# An Acidic Helix Beside a Proline Loop: A Nanobody on an RWD Domain

This site poses a mixed chemical problem. A helix presents acidic side chains next to nonpolar ones, and beside it run a proline-rich loop and a short strand. A binder must answer charge and greasy surface within a small area. The target is an RWD domain-containing protein from Spodoptera, possibly one domain of it; the binder is a nanobody. Every structure and binding outcome here is computed, not measured.

Target sequence: METDNLTKQDEEIEALSAIYGDDWAMESDKTRSYSIKILEKEYEVVLYVTMPEDYPSQSPPSYEFSAPWMDRKDKSELHQALDEIYLENIGECVVFQWVEKIREVLQTIKPKKRREVNERTKSKSPPTVSSDTSLKCSY

Starting nanobody sequence: QVQLVESGGGLVQPGRSLRLSCAASGYDFGSRMVAWYRQAPGKQRELVASILSKSLTYYADSVKGRFTISRDNGKNTVYLQMNSLKPEDTAVYYCNVGSSEYWGQGTQVTVSS

Predicted complex (target, then binder):
């Protein structure tokens, strides 16, 4: 049967912390809430996630993202893209795939919609997750 | 303030049908995923069905072929058509939107002879 949800969450948290370093932060241990700062080119998105007890077996993480420079249409499309990733991967850990999708979007966004941000390479660590459909909660 | 209201539950005999509704106020479902969950006494909450679009849906194995999820964005409402109901479908049914903390109060479905 399914592996223990808490164990899968802890493994995902460990992997995300190792991959994203200082861009990964614990917001609350009590509520199992975390944030990931994603910077590509001059654009920044902060993804906030909260891991409920039944993640990943029965629910996704709760999430929000902060991108005040992004217009409403682009925000709506990003929400839809993240929701689609979860729907295609029910029962699997999805936070890494969400971060990588946000990174992909930021790399393709047109310059006239950009905001001034620090150009940093802090998040240049190569992703270790495969982009194919066989993704699992193991890192 | 966001409110989700589930309705359409009741007591029915095995083999019958019910249609559940989840209506939102203070929040536009828009293009966000909406899910139906159920919880029977003493059991953990179970994902039943999710919908993002007409062609992008999910069903738990236990309900495939019997339940159909649909949405009407004009009415800001999501439906769960439940056919061929069985006693094991007895539970409180909840809807949830966008992987959020927003839940309704639930609607009781009881399938008993």
């Amino acid at each position: 049967m399914e592996t223990d949800n808490l164990t899968k969450q802890d493994e995902e948290i460990e992997a995300l912390s190792a991959i994203y370093g200082d861009d990964w932060a614990m917001e609350s241990d009590k509520t199992r809430s975390y944030s990931i700062k994603i910077l590509e080119k001059e654009y920044e998105v902060v993804l906030y996630v909260t891991m409920p007890e039944d993640y990943p077996s029965q629910s996704p993480p709760s999430y929000e993202f902060s991108a005040p420079w992004m217009d409403r249409k682009d925000k709506s499309e990003l929400h839809q893209a993240l929701d689609e990733i979860y729907l295609e991967n029910i029962g699997e850990c999805v936070v890494f795939q969400w971060v990588e999708k946000i990174r992909e979007v930021l790399q393709t966004i047109k310059p006239k919609k950009r905001r001034e941000v620090n150009e940093r390479t802090k998040s240049k660590s190569p992703p270790t997750v495969s982009s194919d459909t066989s993704l699992k909660c193991s890192y | 303030q966001v409110q989700l209201v589930e309705s359409g539950g009741g007591l029915v005999q095995p083999g019958r049908s019910l249609r559940l509704s989840c209506a939102a106020s203070g929040y536009d479902f828009g293009s966000r995923m909406v899910a139906w969950y159920r919880q029977a006494p003493g059991k953990q909450r179970e994902l039943v069905a999710s919908i993002l679009s007409k062609s992008l849906t999910y069903y738990a194995d236990s309900v495939k072929g019997r339940f159909t999820i649909s949405r009407d964005n004009g009415k800001n409402t999501v439906y769960l058509q439940m056919n061929s109901l069985k006693p094991e479908d007895t539970a409180v049914y909840y809807c949830n939107v966008g992987s959020s903390e927003y839940w309704g109060q639930g609607t009781q479905v009881t399938v008993s002879s």

Numbering is sequential along each chain. In the starting model, the nanobody's Arg32 forms a salt bridge with the target's Asp83, while its Met33 packs on the target's Asp83, Tyr86 and Leu87. Leu52 and Leu56 of CDR2 lie along the same helix, Tyr58 packs on the target's Ile90, and Ser99 of CDR3 meets the target's Pro60 and Tyr63. Framework residues Tyr37 and Leu47 hydrogen-bond to the target's Gln58.

## CDR3 at the strand, CDR1 and CDR2 at the helix

The first mutant carries serine 99 to threonine, in CDR3. It is predicted to bind the target about as well as the starting design, which remains the running best. Thr99 still packs on the target's Tyr63 but no longer on Pro60, and nanobody Arg45 loses its salt bridge with the target's Asp54. The change is small, a single added methyl group, which may be why little shifts overall.

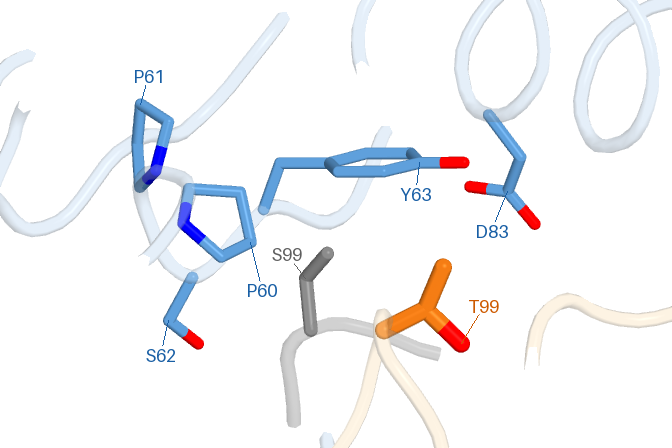
Serine 99 to threonine near the target's Pro60, Tyr63 and Asp83, with the old side chain gray, the new one orange and the target's residues blue. Here and below, any dashes link polar atoms that lie close in one sampled model; the text follows the consensus of the predictions, so the two can differ.

The next mutant pairs arginine 32 to tyrosine in CDR1 with leucine 52 to phenylalanine in CDR2. The predicted outcome for engagement of the target is a large loss, and neither substitution is kept. Arg32 had paired with the target's Asp83 and packed on His79; Leu52 had packed on Gln80, Asp83 and Glu84. The model offers no trustworthy pose for the mutant. Tyrosine cannot replace arginine's positive charge, a likely contributor, though the pair leaves the two effects unseparated.

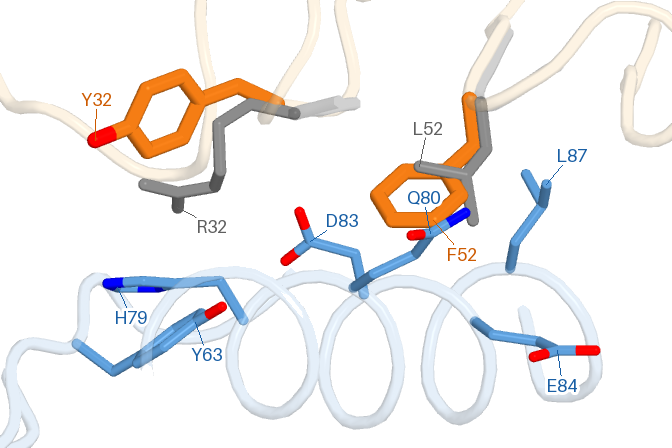
Arginine 32 to tyrosine and leucine 52 to phenylalanine, laid onto the earlier design's pose, near the target's His79, Asp83 and Glu84.

Methionine 33 to leucine and leucine 56 to lysine come together in the third mutant. Set against the running best, it is predicted to be far stronger, and both substitutions are carried forward. Leu33 keeps its predecessor's contacts: a backbone hydrogen bond to the target's Asp83 and packing on Asp83, Tyr86 and Leu87. Lys56 gives up packing on Leu87 but gains a salt bridge with Glu84, while Ser31 loses its hydrogen bond to the target's Ser76. The new opposite-charge pair plausibly helps, but the leucine's share is unknown.

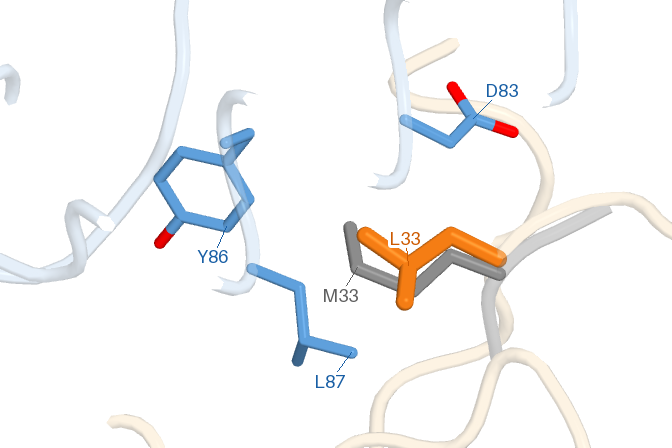
Methionine 33 to leucine beside the target's Asp83, Tyr86 and Leu87.

The fourth mutant changes glycine 98 to proline in CDR3. It behaves as an improved binder in the predictions and becomes the running best. Gly98 had only grazed the target's Tyr63, whereas Pro98 packs on Pro60. Some contacts disappear: Arg32's hydrogen bonds to the target's Tyr63 and His79, and Tyr37's packing on Ser59. The added nonpolar surface against a nonpolar neighbor may outweigh them.

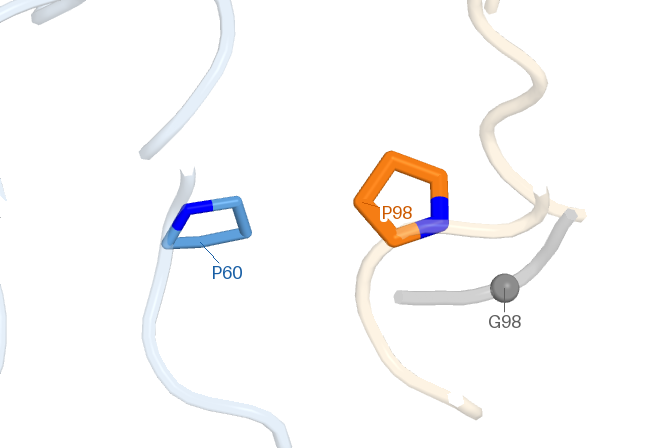
Glycine 98 to proline beside the target's Pro60, with the old binder laid onto the new pose.

## The far end of CDR2, and its middle

Threonine 57 to phenylalanine and tyrosine 58 to leucine make up the next mutant. The model suggests that they leave affinity for the target far lower than before, so both are dropped. Residue 57 touches the target's Leu87 only lightly, before and after. Leu58 still packs on Ile90, as Tyr58 did, but the nanobody's Leu47 no longer does. Losing the aromatic ring at 58 may matter, yet these modest contact changes do not fully explain so large a drop.

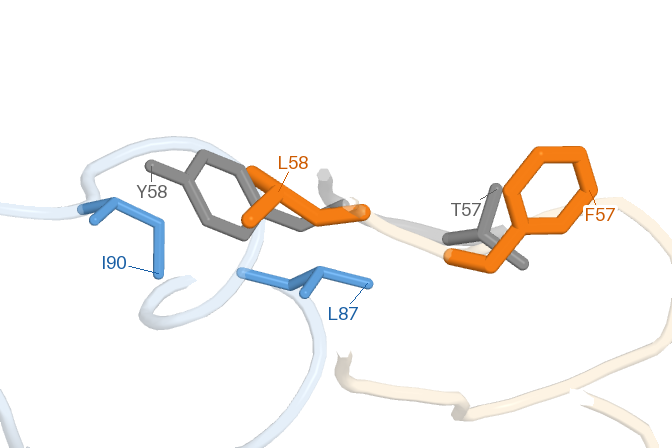
Threonine 57 to phenylalanine and tyrosine 58 to leucine near the target's Leu87 and Ile90.

Leucine 52 to valine is next combined with serine 99 to glycine. This mutant is predicted to bind the target worse, and the running best stands. Val52 actually touches more of the helix, adding the target's Gln80 and Leu87 to Asp83 and Glu84. Gly99 loses both the packing on Tyr63 and the backbone-to-backbone hydrogen bond that Ser99 made there. Lys56 also switches its salt bridge from Glu84 to Glu88, and Glu101 leaves Ser62. The absence of a side chain at 99 may contribute.

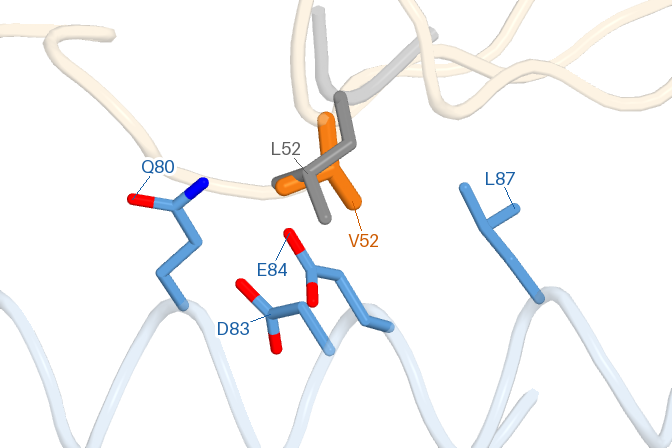
Leucine 52 to valine near the target's Gln80, Asp83, Glu84 and Leu87.

Another pair joins tyrosine 58 to isoleucine with serine 99 to threonine. For engagement of the target, the predicted outcome is a loss, and neither substitution is adopted. The contacts themselves look richer: Ile58 packs on the target's Leu87 and Ile90, and Thr99 keeps its backbone hydrogen bond with Tyr63 while adding packing on Pro60 and Trp98 and a hydrogen bond to Asp83. They do not explain the result.

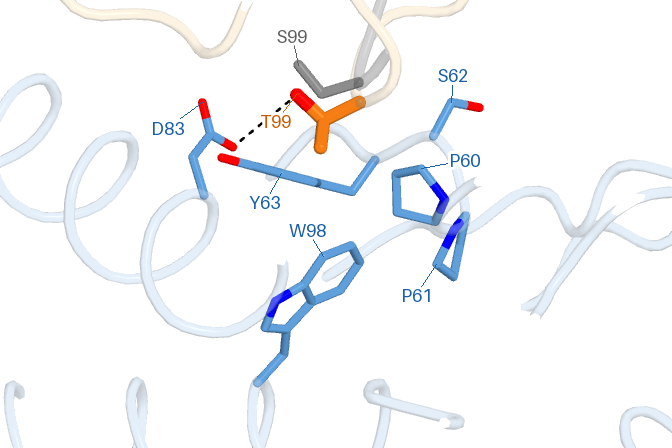
Serine 99 to threonine near the target's Pro60, Tyr63, Asp83 and Trp98.

## Charge and polarity across the loops

Four substitutions arrive together: arginine 32 to tyrosine, serine 50 to aspartate, leucine 52 to arginine and serine 99 to aspartate. Compared with the running best, this mutant is predicted to be far weaker, and it is set aside without a reliable pose. It gives up the Arg32 salt bridge with the target's Asp83 and places two new acids near an already acidic surface. Repulsion is a reasonable suspicion, but no single substitution can be blamed.

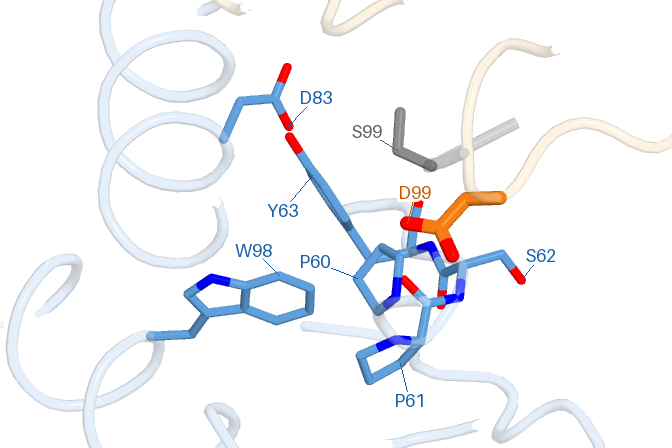
Serine 99 to aspartate, laid onto the earlier design's pose, near the target's Tyr63, Asp83 and Trp98.

The next mutant combines leucine 33 to glutamine, lysine 56 to arginine, threonine 57 to valine and serine 99 to arginine. It behaves as a severely compromised binder in the predictions, again with no dependable pose, and the running best is unchanged. Arg56 preserves the positive charge that Lys56 offers the target's Glu84. Gln33, however, puts a polar group where leucine had packed on Tyr86 and Leu87, one possible cause among four.

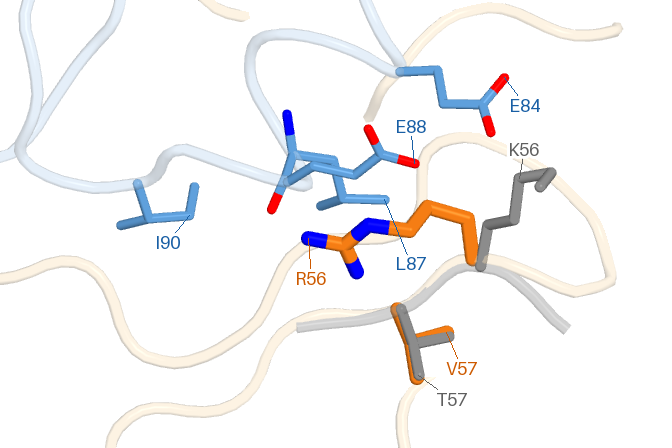
Lysine 56 to arginine and threonine 57 to valine, laid onto the earlier design's pose, near the target's Glu84, Leu87 and Glu88.

## The helix-facing centre of CDR1 and CDR2

Leucine 52 to proline is tested alone. The model suggests that it leaves affinity for the target far lower than before, and leucine stays. Pro52 packs on the target's Leu87 instead of Asp83 and Glu84. Around it, Arg32 loses its salt bridge with Asp83, and Lys56 loses all its listed contact with Glu84. Proline's restricted backbone may disturb the loop that positions these charges.

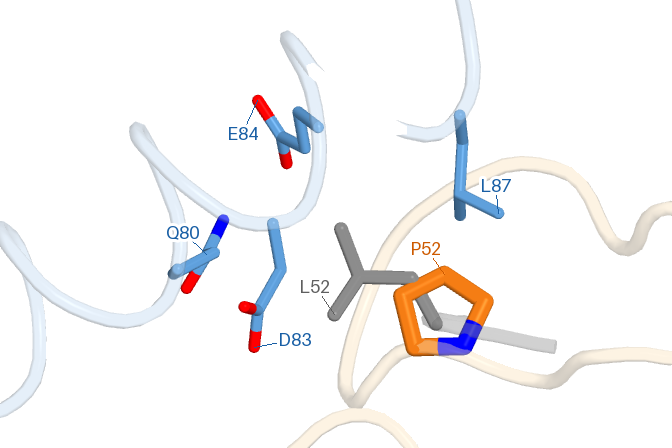
Leucine 52 to proline near the target's Asp83, Glu84 and Leu87.

A broader mutant brings serine 31 to glutamine, leucine 33 to tryptophan, leucine 52 to histidine and glutamate 101 to tyrosine. It is predicted to bind the target far worse, and none of the four is retained. In the running best, Ser31 hydrogen-bonds to the target's Gln80, Leu33 and Leu52 line the helix, and Glu101 packs on Ser62. No believable pose replaces that arrangement. Tryptophan's bulk may be too much for position 33, but the other changes confound the reading.

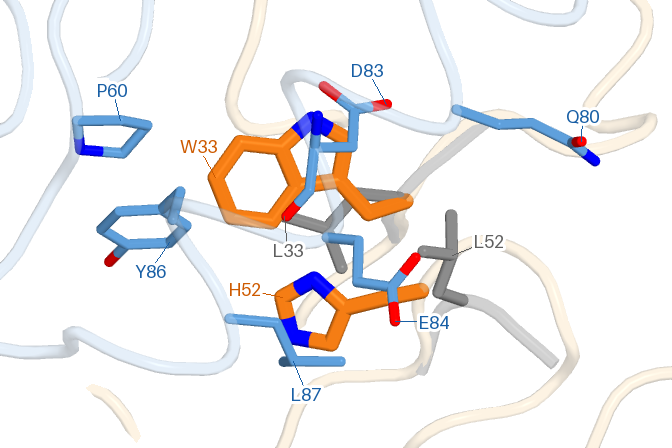
Leucine 33 to tryptophan and leucine 52 to histidine, laid onto the earlier design's pose, near the target's Asp83, Glu84 and Leu87.

Arginine 32 to asparagine and leucine 33 to glutamate change two neighbors in CDR1. The predicted outcome for engagement of the target is a large loss, and the running best keeps Arg32 and Leu33. The pose is unreliable here too. The pair removes a positive charge and adds a negative one close to the target's Asp83, so electrostatics probably count against it.

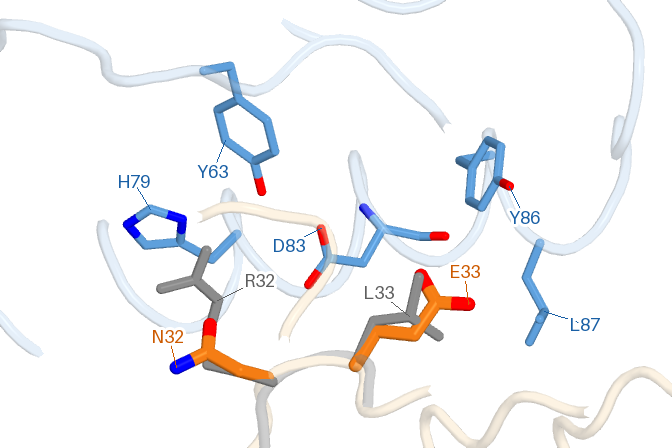
Arginine 32 to asparagine and leucine 33 to glutamate, laid onto the earlier design's pose, near the target's His79, Asp83 and Leu87.

## The rim of the interface and the centre of CDR1

Serine 31 to aspartate, lysine 54 to glutamate, serine 99 to threonine and glutamate 101 to asparagine form the next mutant. Against the running best it is predicted to be stronger, and all four substitutions are carried forward. Asp31 packs on the target's Gln80 without Ser31's hydrogen bond, residue 54 has no steady contact, and Asn101 only skims Ser62. Thr99 packs on Pro60, Tyr63, Asp83 and Trp98 and hydrogen-bonds to Asp83. Arg32 and Tyr37 gain hydrogen bonds to His79 and Ser59. Thr99 made much the same contacts in a weaker pair, so they cannot settle the credit.

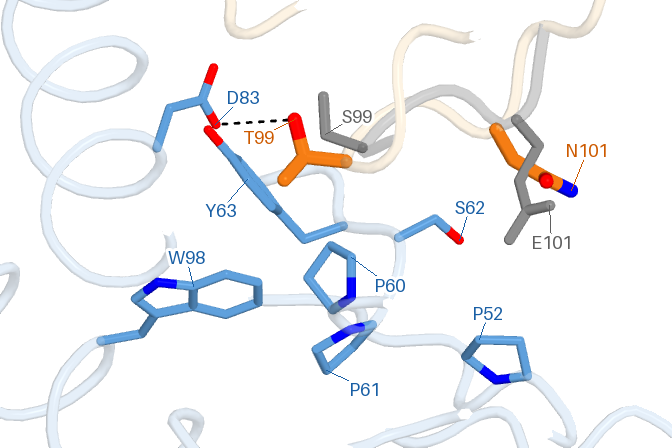
Serine 99 to threonine and glutamate 101 to asparagine near the target's Pro60, Ser62, Tyr63, Asp83 and Trp98.

Threonine 57 to tryptophan follows alone. It behaves as a binder equivalent to the running best in the predictions, and threonine is kept. Both side chains make only slight contact with the target's Leu87, so even a large aromatic group probably has little to act on here.

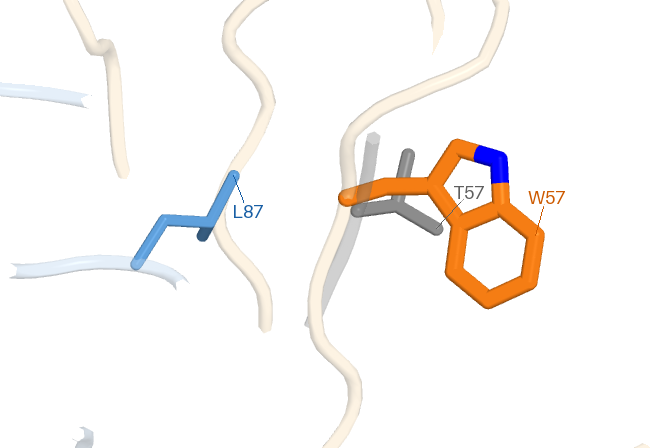
Threonine 57 to tryptophan beside the target's Leu87.

Leucine 33 to valine and serine 100 to alanine are then combined. The model suggests that they leave affinity for the target higher than before, and both are carried forward. Val33 keeps the backbone hydrogen bond to Asp83 and the packing there, but gives up Tyr86 and Leu87. Ala100, like Ser100, merely brushes Ser62. Arg32 gains packing on the target's Tyr63 and Asp83 while losing its hydrogen bond to His79, and Gln44 leaves Glu2. The smaller Val33 may make room for Arg32, though the pair does not isolate this.

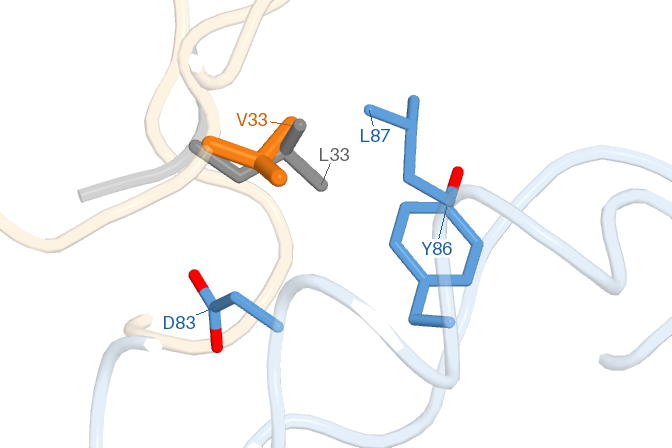
Leucine 33 to valine near the target's Asp83, Tyr86 and Leu87.

The last mutant changes valine 33 to arginine. It is predicted to bind the target far worse, with no credible pose, and valine remains. Although the target's Asp83 is close by, a long charged side chain seems a poor substitute for a compact nonpolar one.

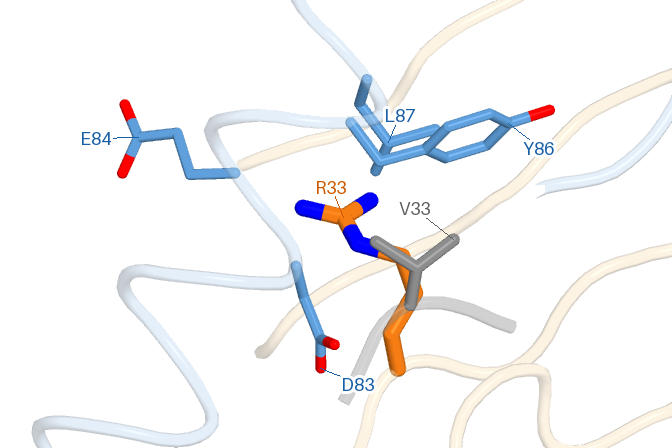
Valine 33 to arginine near the target's Asp83, Glu84, Tyr86 and Leu87.

The overall best is therefore the mutant that introduced Val33 and Ala100. It also carries Asp31, Glu54, Lys56, Pro98, Thr99 and Asn101, and is predicted to bind far more strongly than the starting design, through a confidently modelled interface.

Final nanobody sequence: QVQLVESGGGLVQPGRSLRLSCAASGYDFGDRVVAWYRQAPGKQRELVASILSESKTYYADSVKGRFTISRDNGKNTVYLQMNSLKPEDTAVYYCNVPTANYWGQGTQVTVSS

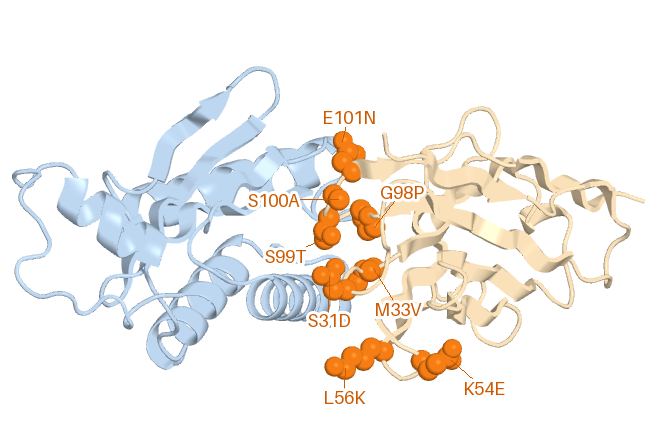
The whole final complex, with the target pale blue, the binder pale orange and the side chains that differ from the start shown as orange spheres.

## What this target wants from a binder

The predictions favor a positive charge at nanobody position 32, where arginine pairs with the target's Asp83; every mutant without it fares far worse, though always alongside other changes. They favor lysine at 56, opposite Glu84, with the caveat that it arrived with Leu33. Position 33 suits a compact nonpolar side chain: leucine and valine appear in improved mutants, arginine alone is strongly disfavored, and glutamine, glutamate and tryptophan occur only in losing combinations.

Leucine is the best-supported choice at 52. Proline fails there alone, and the other replacements fail in company. Tyrosine at 58 is worth keeping for the target's Ile90, although neither alternative was tested by itself. In CDR3, proline at 98 is favored on its own evidence, beside Pro60. Threonine at 99 is acceptable, but its benefit is uncertain: it is neutral alone and appears in both better and worse combinations. Position 57 tolerates tryptophan and offers little to gain. The benefits of Asp31, Glu54, Ala100 and Asn101 remain unassigned.

Above all, the predictions advise against removing the positive charge that faces the acidic helix, placing charge at position 33, or putting proline in the middle of CDR2.